Swapping side chains on a minibinder for 3-oxoacyl-[acyl-carrier-protein] reductase

The target was 3-oxoacyl-[acyl-carrier-protein] reductase from Rotaria sordida.

Target sequence: MSRNALVTGAARGIGRAIALHLARDGLNVAVNDIKRSSSGLNKVHQEIEKMGRKSVAITADVSVDKEVETMMQNAAKELGSLDVVVANAGIAQVKPIVDITTEDWDKIFAVNTRGVFL

Starting binder sequence: DDDDDDRKIVIFVRRDEDDKDLVLADVFVPPDQEFEVDGFKTRPLDSESDDFKAYEISFRVDLDDEDALPLITSFIAEVARVALEANEEYYS

All structures and outcomes here are a model's predictions, and none has been verified by measurement.

The R14E variant was predicted to be inconsequential for binding. Binder R14, on the first strand, had grazed target Q93, and glutamate grazed target I97 instead. Such marginal contact probably explained why reversing the charge mattered so little. The starting design remained the incumbent, the best so far.

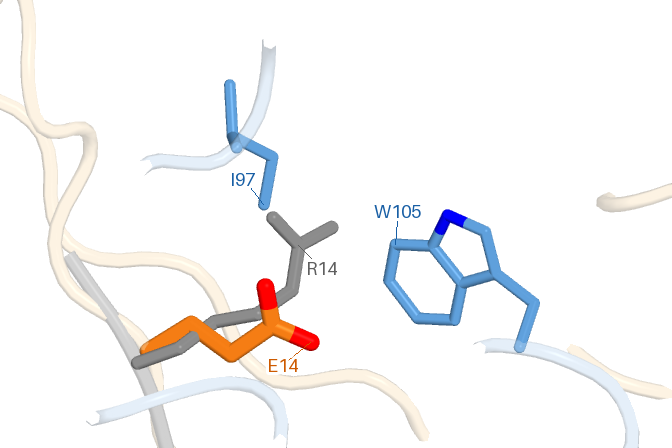
R14E near target I97 and W105, with the old binder laid onto the new pose, the old side chain gray, the new one orange and target residues blue. In every panel, a dashed line is a polar contact in that particular model; only those that persist from model to model count as bonds in the text.

Computed against the incumbent, I76L was strongly negative for binding. Binder I76, on the second helix, had rested against target I18, and with leucine the model could not place the binder reliably. Both residues are equally large but branch at different carbons, so this spot appeared to demand a particular shape. The swap was dropped.

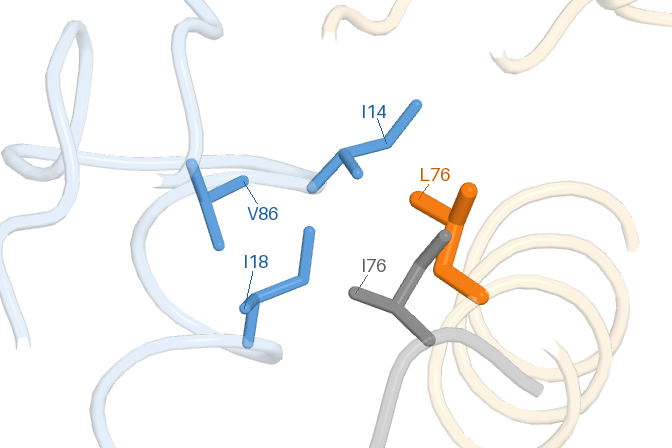
I76L with target I14, I18 and V86.

The predicted binding call for F12R/D26A/F52N was essentially no change. Binder F12 had lain against target A87, W105 and I108, whereas arginine kept only W105. Binder position 26 lost a faint touch on target I97, and position 52 left target W105. The binder also moved, taking its F28 off I97. These hydrophobic contacts seemed dispensable, but the incumbent stayed.

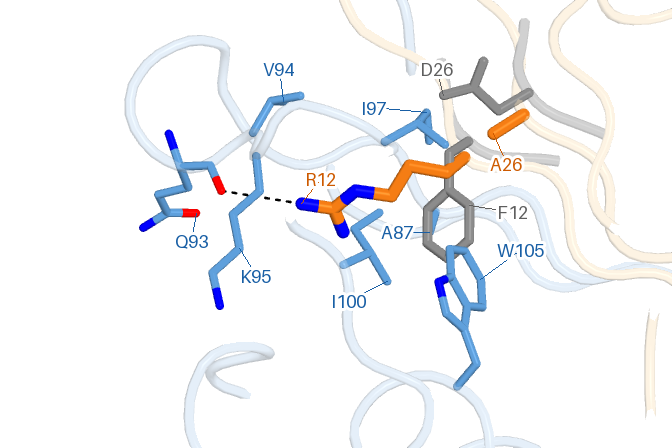
F12R and D26A with target residues including A87, I97 and W105.

With K8W/I11Y/F12W, the binder's engagement was expected to be severely impaired. Binder K8, in a loop, had touched target M72, L82, D83 and N112, while I11 made backbone hydrogen bonds with target V85 and A87, next to the contacts of F12. The rejected variant had no dependable placement. Bulkier rings may have crowded the paired strands, though no single swap could be blamed.

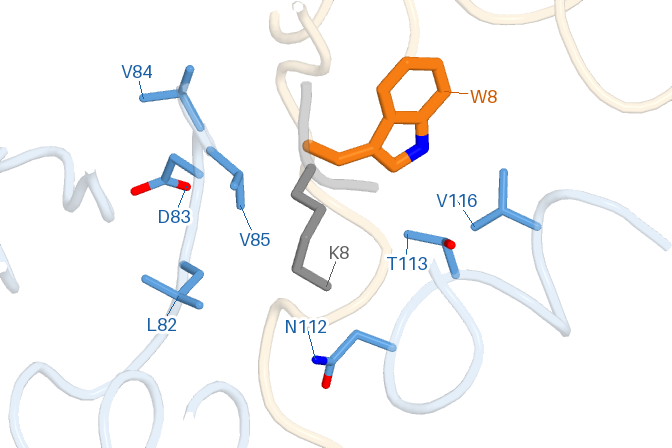
K8W, laid onto the earlier design's pose, with target residues including L82, D83 and N112.

The binder was next changed by K8E, with no net effect predicted. Glutamate retained target L82, D83 and N112, hydrogen-bonding to the last, and exchanged M72 for V85. As the binder resettled, its F28 and L45 left target I97 and its F52 left W105. Position 8 apparently needed no positive charge, and the incumbent stood.

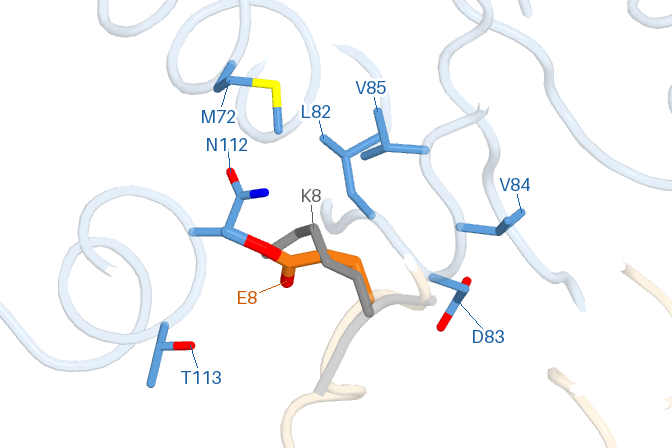
K8E with target residues including M72, L82, D83, V85 and N112.

The D6T/K8Q/I11Y variant was judged highly detrimental to modelled binding and discarded. Binder D6, on the first helix, had only brushed target T113, but now the whole arrangement became uncertain, including the contacts at positions 8 and 11. I11Y was the likeliest suspect, being shared with the earlier collapse, yet it was never tested alone.

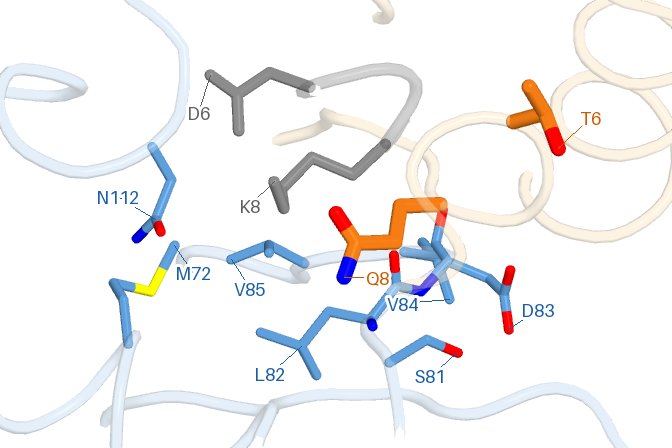
K8Q and D6T, laid onto the earlier design's pose, with target residues including S81, L82, D83 and N112.

Compared with the incumbent, K8N came out flat for predicted binding and was not adopted. The shorter asparagine only skimmed target L82, D83 and V85, and binder F28 and L45 again slipped off target I97. Position 8 had now tolerated positive, negative and neutral side chains, which suggested that it contributed little.

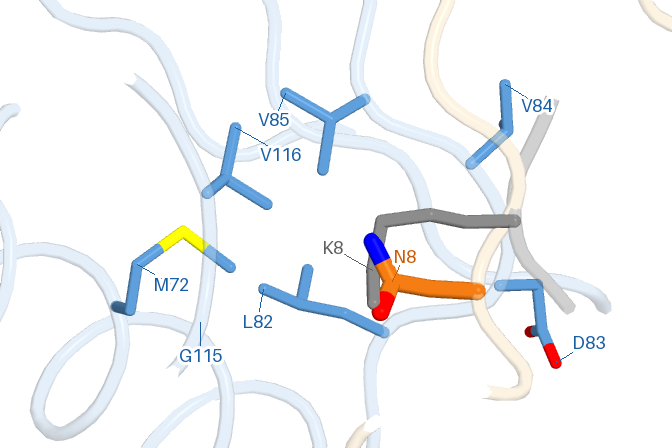
K8N with target residues including L82, D83 and V85.

For I9V/N87R/E88D, the computed call was a gain, and this variant became the incumbent. Binder V9 preserved the backbone hydrogen bonds to target D83 and V85 and the contact with V84. Binder D88 kept the salt bridge to target R3. Binder N87 had made no lasting contact, but arginine lay against target D83 and formed a salt bridge with it, despite the nearby positive charge of R3. The binder shifted, its V10 leaving target F109 and its F28 leaving I97. The new ion pair was a plausible cause, although the swaps were not separated.

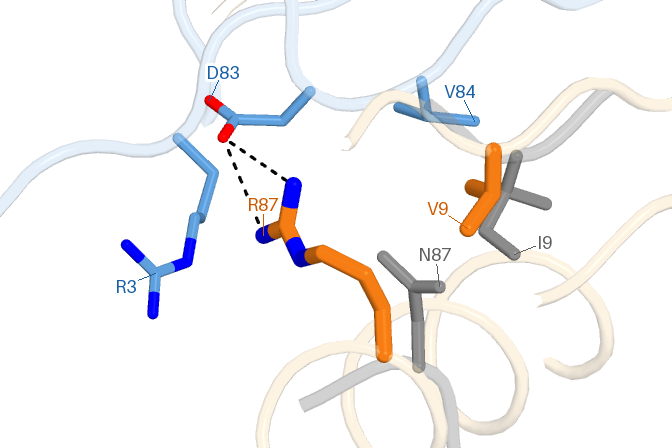
I9V and N87R with target R3, D83 and V84.

Taking on I11T/E48V/R87D was predicted to impair engagement greatly, so the incumbent was kept. No trustworthy complex emerged. Threonine put a polar group where binder I11 had met the hydrophobic target V86, valine could not make the side-chain hydrogen bonds available to binder E48, which had bonded to target T102, and aspartate replaced the partner of target D83 with a like charge. Any of these could have contributed.

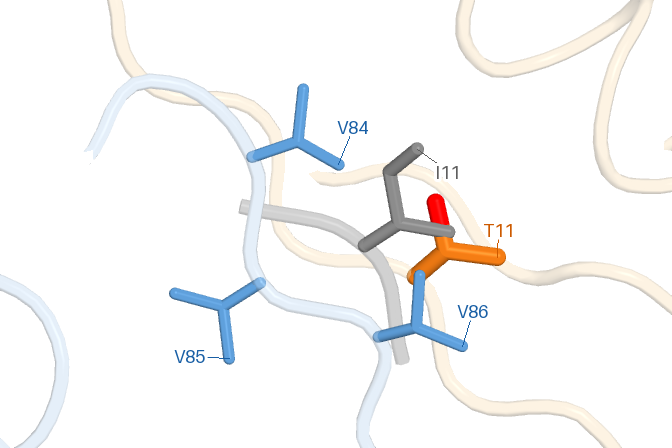
I11T with target V84, V85 and V86.

What followed from A77G was a predicted impairment, and it was set aside. Binder A77 had sat against target H21, which glycine scarcely reached in the altered pose. The missing methyl group probably cost a useful contact, and glycine may also have loosened the helix.

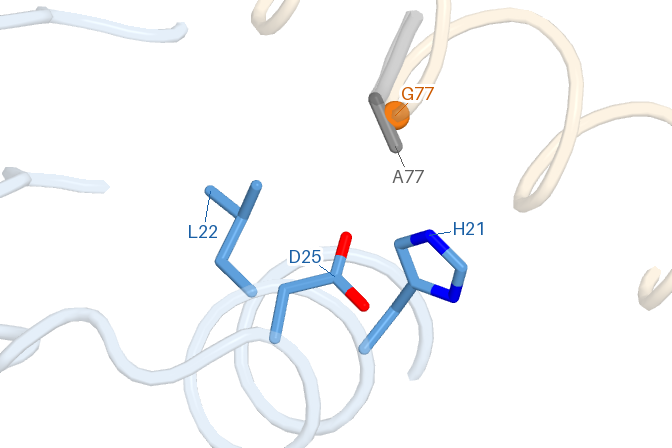
A77G with target H21, L22 and D25.

The modelled verdict on I11V was neutral, leaving the incumbent in place. The binder adjusted and lost this side chain's contact with target V86, but its backbone hydrogen bonds to V85 and A87 survived. Valine, like isoleucine, is hydrophobic and well suited to strands, which may have been enough to sustain the pairing.

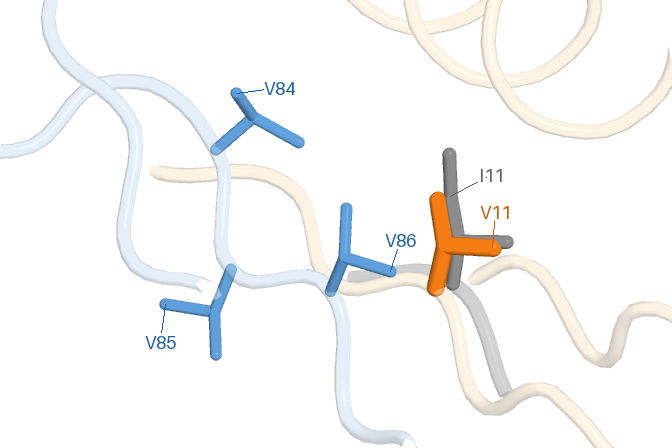
I11V with target V84, V85 and V86.

Set against the incumbent, A80I was computed to be positive for binding and was carried forward. Binder A80, on the second helix, had hardly reached target L22 and V84. With some repositioning, isoleucine nestled against both and against V86. It probably filled a hydrophobic space that alanine had left open.

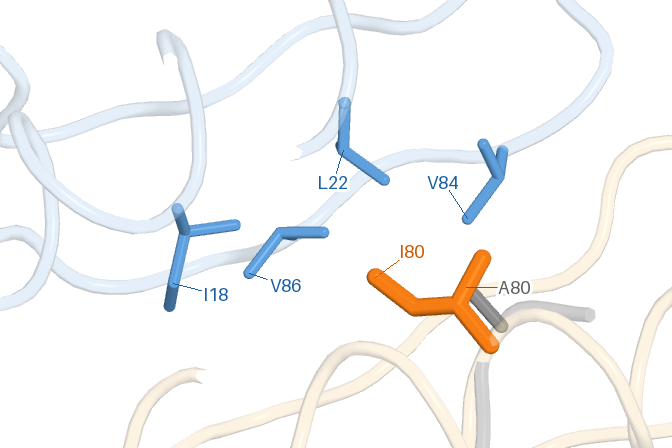
A80I with target I18, L22, V84 and V86.

The call for R87K was a loss of predicted binding, so arginine stayed. Lysine kept the salt bridge to target D83 and avoided the close approach to R3, while binder K8 gained contact with target L82. However, lysine no longer lay snugly against D83. Charge alone therefore seemed insufficient, and arginine's broad, flat end may have fitted better.

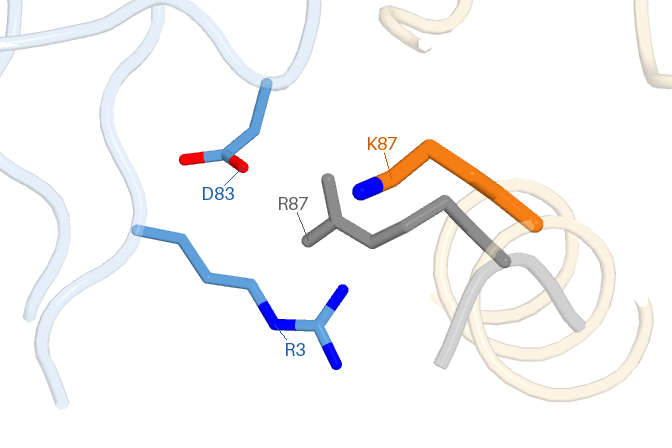
R87K with target R3 and D83.

With D4L/F12L/V13M, engagement was expected to suffer badly, and the variant was abandoned. Binder position 4 lost target S81, and position 12 lost F109 while keeping A87 and W105. Yet binder M13 retained its backbone bond to target A87 and added I18, V86 and N88. In the changed pose, binder K8 and R15 also picked up target L82 and I91, respectively. The contacts did not explain so large a drop.

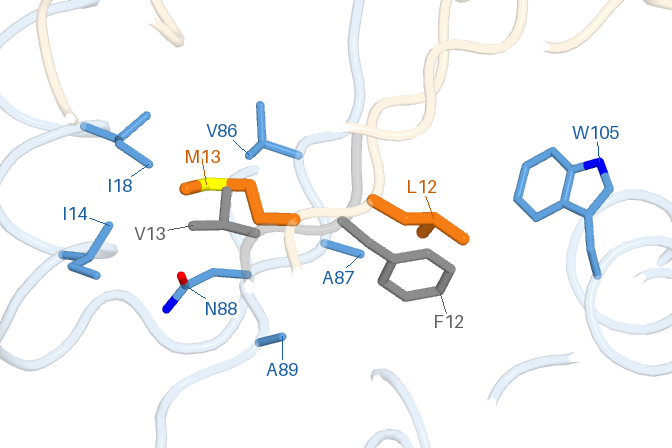
V13M and F12L with target residues including I18, V86, A87, N88 and W105.

Changing the binder by T73G brought a predicted enhancement and a new incumbent. Binder T73 had pressed against target A17 and H21, whereas glycine only lightly met these and I18. The binder resettled: its F12 gained target I108, its L69 traded target A17 for G13, its I80 lost V86, and its L84 lost V84. Removing the side chain may have let the helix seat more comfortably, though the contacts gave no clear answer.

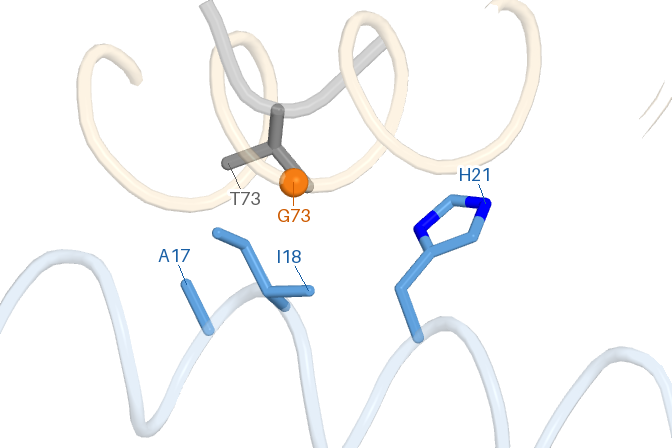
T73G with target A17, I18 and H21.

The D2A variant was predicted to make little difference and was not retained. Neither residue at this position near the binder's N-terminus held a contact with the target. After some movement, binder D26 and F28 met target I97, without evident benefit.

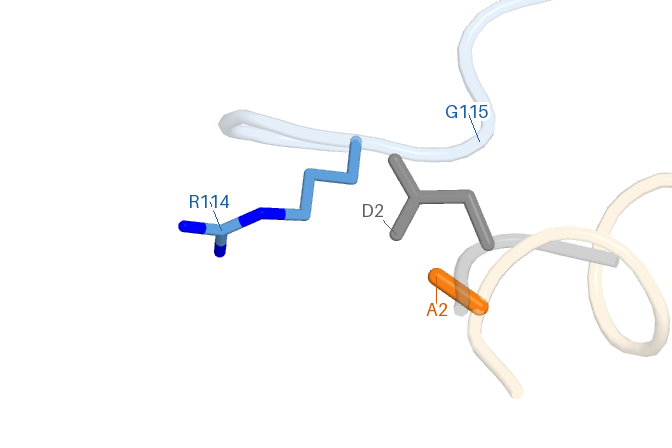
D2A with target R114 and G115.

The best design overall carried I9V/T73G/A80I/N87R/E88D. It was predicted to bind far better than the start, with a confidently modelled interface.

Final binder sequence: DDDDDDRKVVIFVRRDEDDKDLVLADVFVPPDQEFEVDGFKTRPLDSESDDFKAYEISFRVDLDDEDALPLIGSFIAEVIRVALEARDEYYS

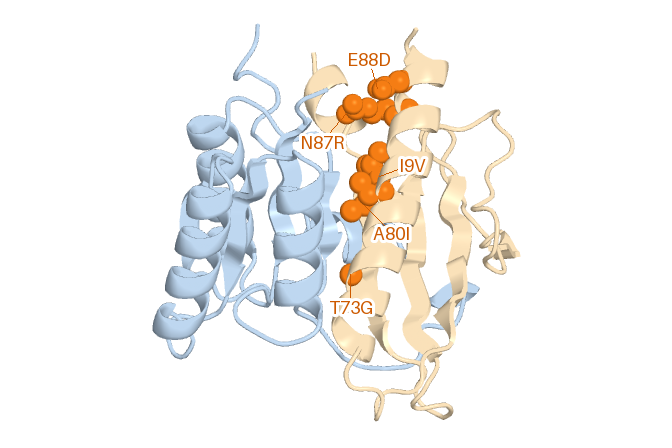
The final complex, with the target pale blue, the binder pale orange and side chains that differ from the start as orange spheres.

For this target, the predictions favored a binder strand whose positions 9, 11 and 13 made backbone hydrogen bonds with target D83, V85 and A87. Valine or isoleucine suited these positions, while variants with tyrosine or threonine at 11 or methionine at 13 fared badly, always alongside other swaps. Binder position 8 and contacts around target I97 were forgiving, and position 12 tolerated arginine in one combination.

On the binder's second helix, the predictions favored hydrophobic L69 and I72 against target I14, isoleucine at 76 against I18, and isoleucine at 80 against L22 and V84. Near target H21, they preferred glycine at binder position 73 but alanine at 77. At the helix's end, they favored arginine at 87 facing target D83, with an acidic residue at 88 facing target R3. The clearest single swaps to avoid were I76L, A77G and R87K, each chemically modest yet predicted to weaken binding.